A minibinder for a histidine kinase/HSP90-like ATPase domain

The surface we are looking at belongs to a histidine kinase/HSP90-like ATPase domain-containing protein, and consists mainly of an exposed strand and the helix beside it. The starting design, a 63-residue minibinder, laid its fourth strand along that target strand, backbone to backbone. Every structure and binding effect described here was computed, and however believable, none was measured.

The target sequence: MFVTDFPSPSSPPGRPCRHEALLTLPAQEAHVSAARHFAADLLETWSVPAGQRDSAVLIVDELTANAARYGRERMTLLLVLDDGTLHIVVTDSGMAVERRRPALAPEEHGRGTGIVQYLAQSTEVRQTRGGREVRACLRCSS

The starting binder: MEHADFREFREFSASQRREKRVTLPDGARIVARRVIRDGITTVTVIFETLSGISARLRRRVVN

The predicted pose of the binder on its target:
Amino acid sequence: MFVTDFPSPSSPPGRPCRHEALLTLPAQEAHVSAARHFAADLLETWSVPAGQRDSAVLIVDELTANAARYGRERMTLLLVLDDGTLHIVVTDSGMAVERRRPALAPEEHGRGTGIVQYLAQSTEVRQTRGGREVRACLRCSS
Amino acid sequence: MEHADFREFREFSASQRREKRVTLPDGARIVARRVIRDGITTVTVIFETLSGISARLRRRVVN
């Protein structure tokens, strides 16, 4: 993509390695595809197996779409690959009052959450006045 | 390896941190940095666009 091999590899493959990426975007549905492509490219670069990559991309797509729909200003996507486990964390900066819909039907909010819970080994949702955080974990080794 | 301790320390300090900055034609900025400290190599890449998208990528490898 960009700056693909800017730094040279400094250690052999197979050594303990932690990968981290934090992407910050406006909370707008127009940017969900950018988040999806970022995750897909990055996870391939991190050598995440194809099956888990596909699951992770679906999770990212669903979580960022939800954040874009209900977030105020910005959303963040955090990807961490550590010790064979991929953590996907999406946050938003809180729900705008004018965007809050009377349609509080759980299925509308949970359509993506259902598939996330199906694909991930674990999920956690934290709601605060400062925003909402959704964390999903996928085991990517063996 | 006591050879040239002053020279090796100076070059080691200068080479322990590398940084490169690039501005793309559309105004996006990229900063890449590599730090080697205490047996750990940390590579950080920061990407920022004029449209408000930013990314920070970090890789830590135990040497």
């Amino acid at each position: 993509m960009f700056v693909t091999d800017f730094p040279s590899p400094s250690s052999p493959p197979g050594r303990p390695c932690r990968h981290e990426a934090l992407l910050t975007l406006p909370a707008q549905e127009a940017h969900v595809s950018a988040a999806r492509h970022f995750a897909a490219d990055l996870l391939e670069t991190w050598s995440v197996p194809a099956g888990q990559r596909d699951s992770a991309v679906l999770i990212v797509d669903e979580l960022t779409a939800n954040a874009a729909r209900y977030g105020r200003e910005r959303m963040t996507l955090l990807l961490v690959l550590d010790d064979g486990t991929l953590h996907i964390v999406v946050t938003d900066s809180g729900m705008a009052v004018e965007r809050r819909r009377p349609a509080l039907a759980p299925e509308e909010h949970g359509r993506g959450t259902g598939i996330v819970q199906y694909l991930a080994q674990s999920t956690e949702v934290r709601q605060t006045r400062g925003g909402r955080e959704v964390r999903a974990c996928l085991r990517c080794s063996s | 390896m006591e050879h040239a301790d002053f020279r090796e320390f100076r070059e080691f300090s200068a080479s322990q941190r590398r940084e490169k900055r690039v501005t793309l034609p559309d105004g996006a900025r990229i900063v890449a940095r590599r730090v080697i400290r205490d047996g750990i190599t940390t590579v950080t890449v920061i990407f920022e666009t004029l449209s408000g998208i930013s990314a920070r990528l970090r890789r830590r490898v135990v040497n």

The binder's pairing strand ran from Gly52 to Val62 and made backbone hydrogen bonds with target Pro16, Arg18, Glu20, Leu22 and Thr24. Its second strand touched the target's N-terminal stretch. Each variant was made from the best design so far and compared with it.

1. We begin with Ile53Phe, at a pairing-strand position where isoleucine rested against target Leu25. Predicted binding worsened greatly. The variant could not be placed reliably on the target, so we have no new contacts to inspect. A rigid aromatic ring may have fitted poorly where a smaller, branched side chain had been.

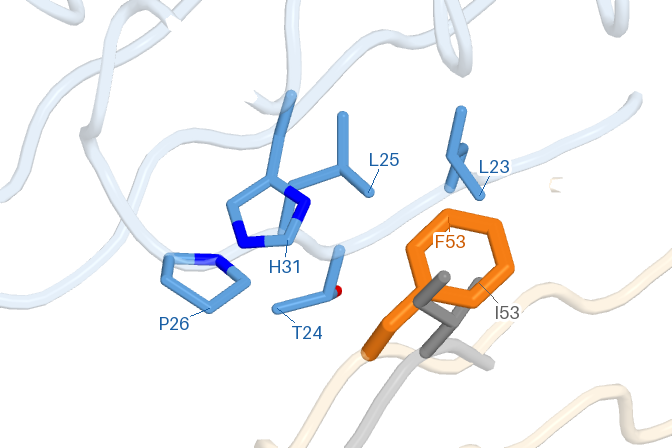
Ile53Phe, with the old side chain in gray, the new one in orange, and target Leu23, Thr24, Leu25, Pro26 and His31 in blue. Only one of the repeated predictions is pictured each time, with dashes for its possible hydrogen bonds; the text follows the consensus of the predictions, so the two can differ.

2. Ile53Ser put a small polar residue in place of the same contact with target Leu25. This variant was predicted to bind far worse, and its position on the target was uncertain. Serine probably offered too little hydrocarbon to cover the leucine.

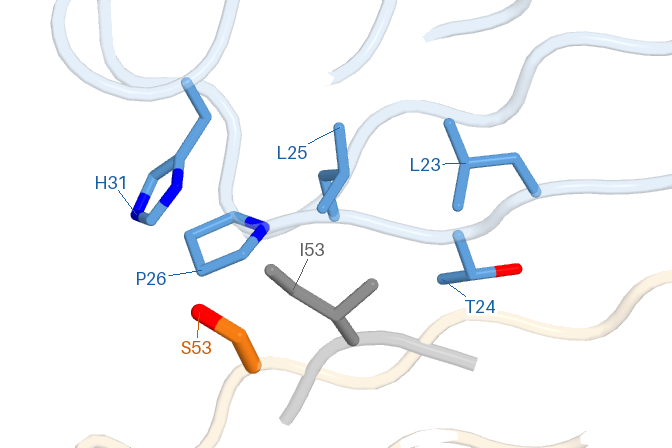
Ile53Ser, shown with target Leu25 and its neighbors Leu23, Thr24, Pro26 and His31.

3. Arg34Tyr took us to the binder's second strand, where the arginine had no lasting contact with the target. Under this change, the modelled interface became weaker. No dependable arrangement of the complex emerged, and the contacts do not explain the loss.

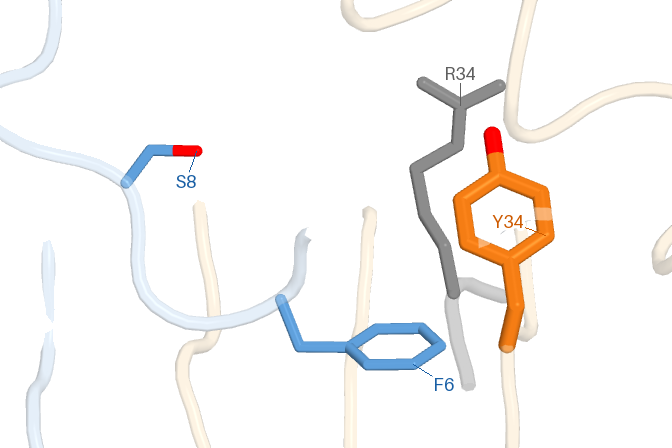
Arg34Tyr, shown with target Phe6 and Ser8.

4. Ile53Glu replaced the isoleucine lying against target Leu25 with an acid. The predicted interface afterward was far less stable, with no clear docking position. Target Arg74 was nearby, but any attraction to it was presumably outweighed by the cost of putting a charge against a hydrophobic side chain.

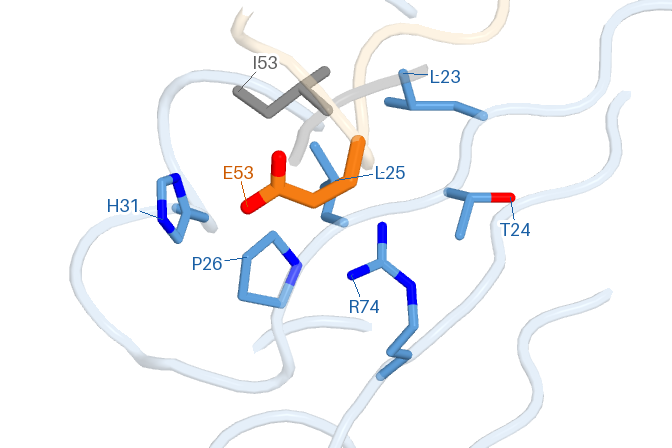
Ile53Glu laid onto the earlier design's pose, with target residues including Leu25, His31 and Arg74.

5. Next came Ile30Ala, which shortened a second-strand residue that touched target Val3. The computed consequence was a large loss of binding, and the binder's placement became doubtful. Alanine may have been too short to reach the valine, or to support the binder's own fold as isoleucine had.

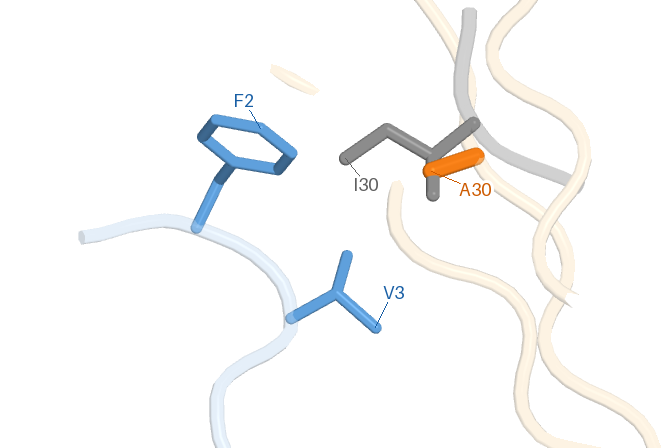
Ile30Ala laid onto the earlier design's pose, with target Phe2 and Val3.

6. Ala32Trp enlarged a residue on the same strand, where alanine sat against target Phe6. The variant was expected to bind far worse. There was no trustworthy model of its contacts, but a spot that accommodated a methyl group may have had no room for an indole.

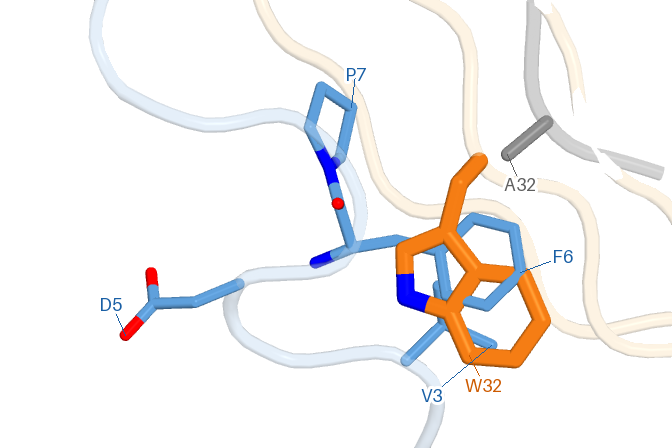
Ala32Trp laid onto the earlier design's pose, with target Val3, Asp5, Phe6 and Pro7.

7. Ile53Gln exchanged the partner of target Leu25 for a neutral amide. With this change the predicted interface became much weaker, and again the binder found no definite position. Aromatic, small polar, acidic and amide replacements had now all fared badly, which suggests that this position needed both the hydrophobicity and the shape of isoleucine.

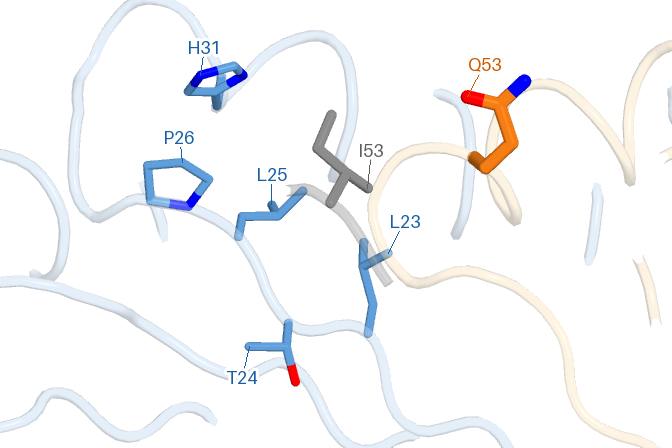
Ile53Gln laid onto the earlier design's pose, with target Leu23 through Pro26 and His31.

8. Ser54His altered a residue whose backbone was hydrogen-bonded to that of target Thr24. The resulting interface was modelled as less stable, and its geometry was unresolved. Histidine can make the same backbone bond, so perhaps its bulky ring disturbed the pairing. The starting design remained the best design so far.

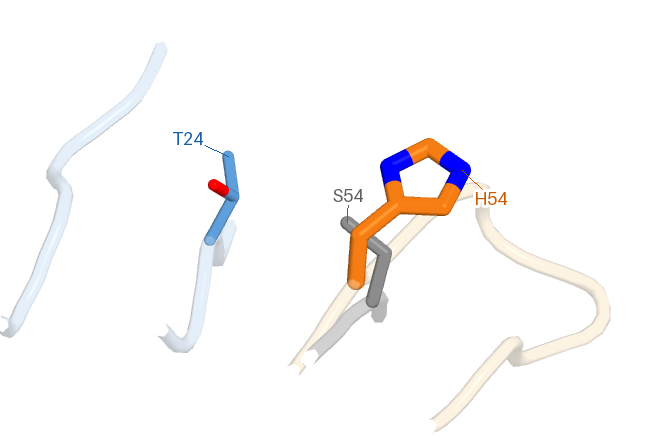
Ser54His, shown with target Thr24.

9. Now consider Glu2Phe, in the binder's first helix, where glutamate had no regular partner on the target. Predicted binding improved greatly, and this became the best design so far. The new ring nestled against target Leu23, Ala34 and Phe38, and the binder shifted. The binder's own Phe6 now met target Phe38, Asp41 and Leu42, while binder Ala32 lost its contact with target Phe6. Most likely, the new phenylalanine anchored the helix on a hydrophobic patch between the target's strand and helix, a surface poorly suited to a carboxylate.

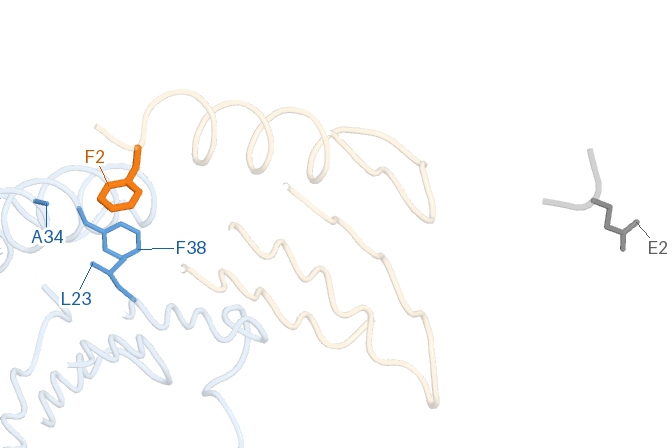
Glu2Phe, with the old binder laid onto the new pose beside target Leu23, Ala34 and Phe38.

10. With Glu2Phe carried forward, Gln16Thr changed a binder loop residue that made no sustained contact with the target. The variant was predicted to bind about equally well and was not kept. Threonine found no partner either, probably because this position lay too far from the interface.

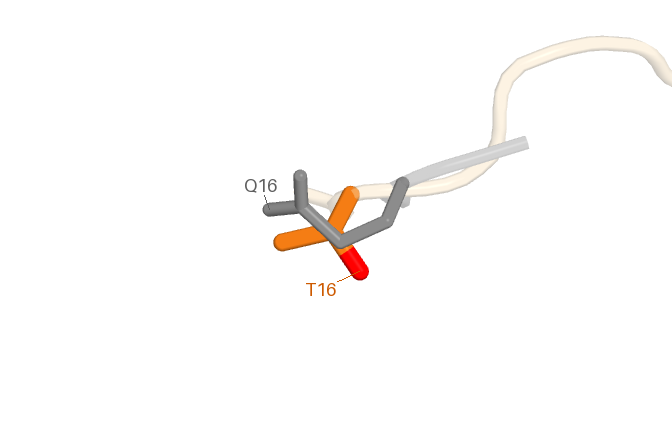
Gln16Thr, with no target residue near enough to be drawn.

11. Arg56Val brought us back to the pairing strand, where the arginine's backbone bonded to that of target Leu22. Under this change the computed interface became neither stronger nor weaker, and arginine stayed. Valine preserved the backbone bond, which suggests that the main chain mattered more here than the side chain.

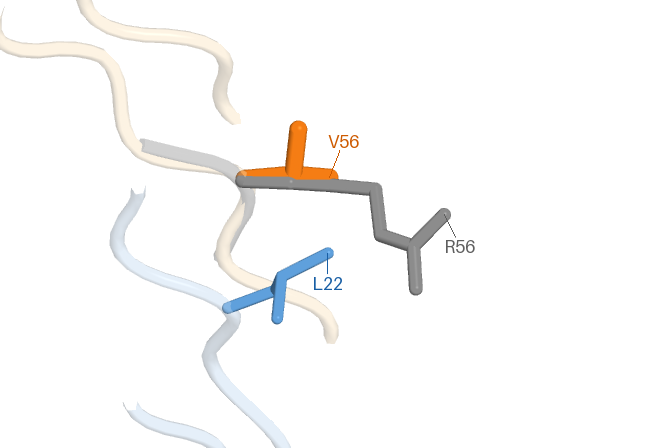
Arg56Val, shown with target Leu22.

12. Ser54Thr added a methyl group to the residue paired with target Thr24. The interface afterward was predicted to be about as stable as before, so serine was retained. The backbone bond survived, although binder Phe2 lost touch with target Ala34 and binder Arg58 lost a salt bridge to target Glu20. Threonine is compact and suits strands, which may be why it was tolerated where histidine was not, though histidine was tried before the binder shifted.

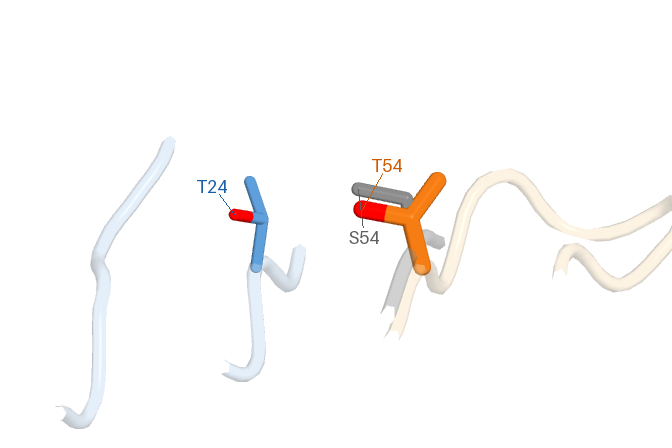
Ser54Thr, shown with target Thr24.

13. We turn to Val62Ile, at the end of the pairing strand, where valine both leaned on target Pro16 and bonded to its backbone. Predicted binding held, and the change was not carried forward. Isoleucine only grazed the proline, and the backbone bond was no longer seen. This end of the strand may therefore have contributed little.

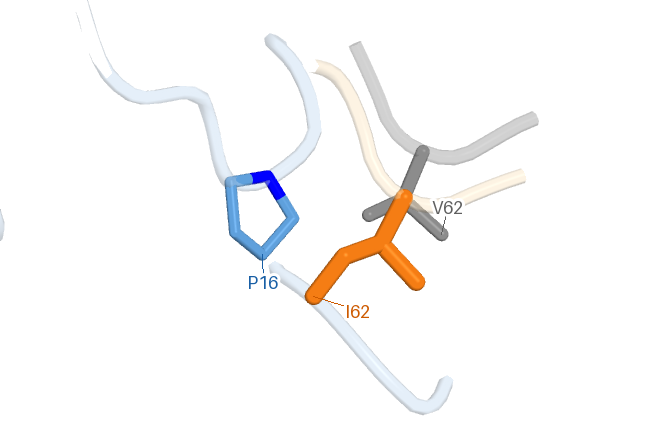
Val62Ile, shown with target Pro16.

14. Arg58Lys replaced an arginine that engaged target Glu20 through a backbone bond, side-chain packing and a salt bridge. The variant was expected to bind about as well, and arginine remained. Lysine kept only the backbone bond. The salt bridge was apparently worth little, as is common when charged groups can interact with water instead.

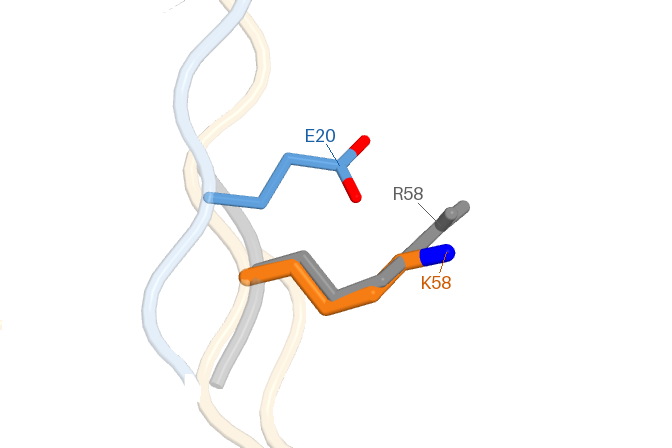
Arg58Lys, shown with target Glu20.

15. Phe9Tyr added a hydroxyl to a ring in the binder's first helix that had no consistent contact with the target. Under this change the modelled interface became stronger, and the variant became the best design so far. Tyrosine lay against target Thr45. Its extra reach and polar tip may have suited this partly polar stretch of the target helix, although no hydrogen bond was identified.

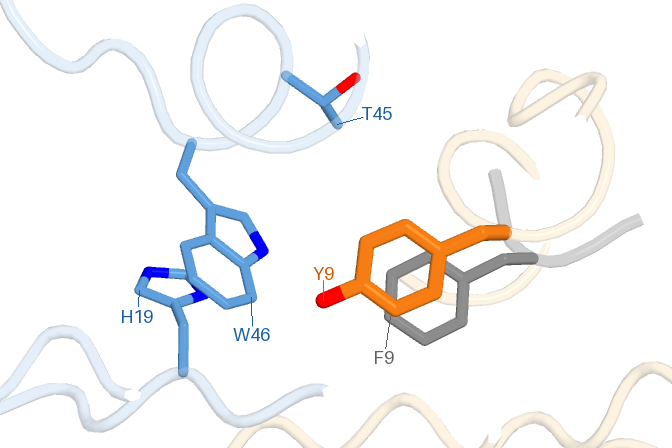
Phe9Tyr, shown with target His19, Thr45 and Trp46.

16. Asp5Leu, made on top of Glu2Phe and Phe9Tyr, replaced another first-helix residue without a stable target contact. The interface after this change was predicted to be more stable, giving a new best design so far. Leucine only brushed target Phe38, so direct contact hardly explains the gain. Removing a charge beside the hydrophobic patch may have helped, as may leucine's greater tendency to form a helix.

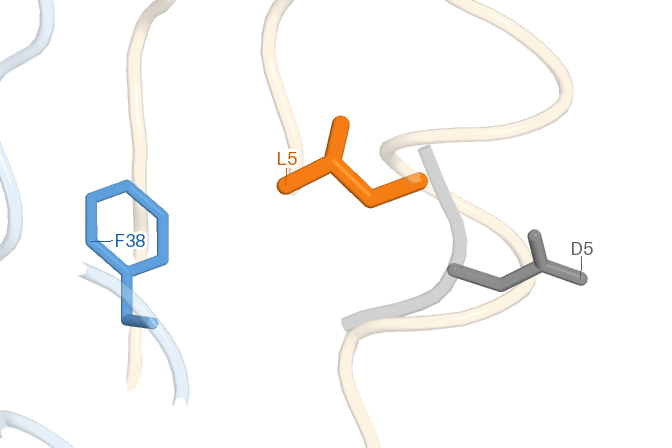
Asp5Leu, shown with target Phe38.

17. Take Arg58Asn, which removed the charge from a residue holding target Glu20 by a backbone bond and a salt bridge. Computed binding stayed about level, and the change was not kept. Asparagine retained the backbone bond without the salt bridge, while target Arg15 gained a contact with binder Val61 and a hydrogen bond with binder Asn63. These may have offset a small loss, though the lysine variant had already suggested that the bridge was dispensable.

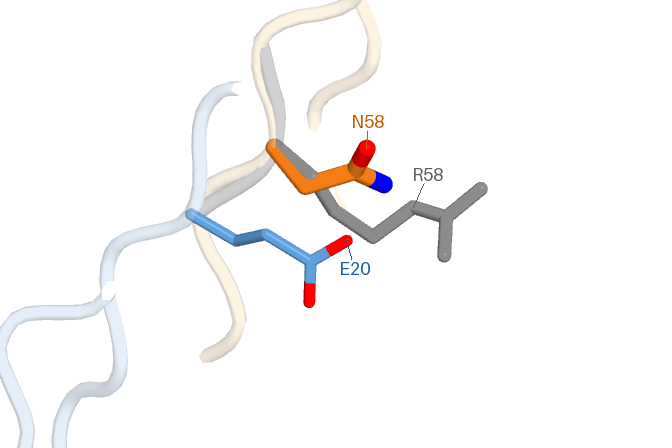
Arg58Asn, shown with target Glu20.

The best design overall carried Glu2Phe, Asp5Leu and Phe9Tyr, and was predicted to bind far better than the start, with a confidently modelled interface.

Its sequence: MFHALFREYREFSASQRREKRVTLPDGARIVARRVIRDGITTVTVIFETLSGISARLRRRVVN

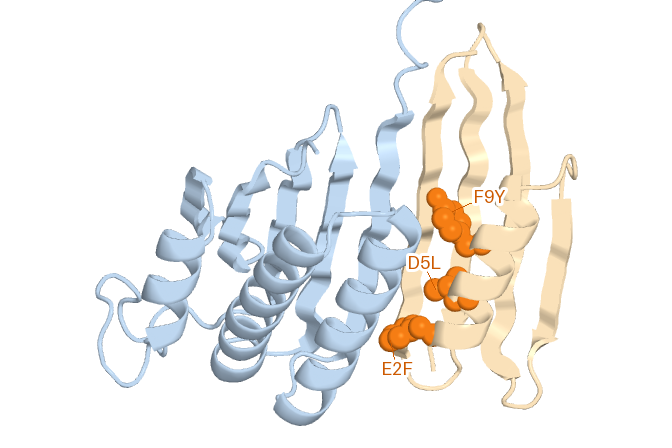
The whole final complex, with the target in pale blue, the binder in pale orange, and the side chains that differ from the start as orange spheres.

So what does this target want from a binder? The predictions favored, first, a strand that paired with the target's backbone from Pro16 to Thr24 and presented hydrophobic side chains along the way. Binder Ile53 covered target Leu25, binder Ala55 met target Phe38, and binder Leu57 met target Ala21, Phe38 and Leu42. Of these three, only Ile53 was varied, and it was strongly preferred to all four replacements. At binder positions 54, 56 and 58, the backbone bonds seemed to matter most: 54 accepted a compact serine or threonine, and the arginines at 56 and 58 could each be replaced without an evident cost.

Second, the predictions favored a binder helix with a largely hydrophobic face against the target helix. That meant phenylalanine at binder position 2 for target Leu23, Ala34 and Phe38, phenylalanine at 6 for target Phe38, Asp41 and Leu42, leucine over aspartate at 5, and tyrosine at 9, which joined binder Arg10 against target Thr45. Position 2 gave the largest predicted gain.

The predictions argued against acidic residues at binder positions 2 and 5, polar or aromatic ones at 53, and histidine at 54. They also disfavored shrinking binder Ile30, enlarging Ala32 to tryptophan or exchanging Arg34 for tyrosine, although those changes were tried only in the starting design, and the second strand made no regular target contact in the final one.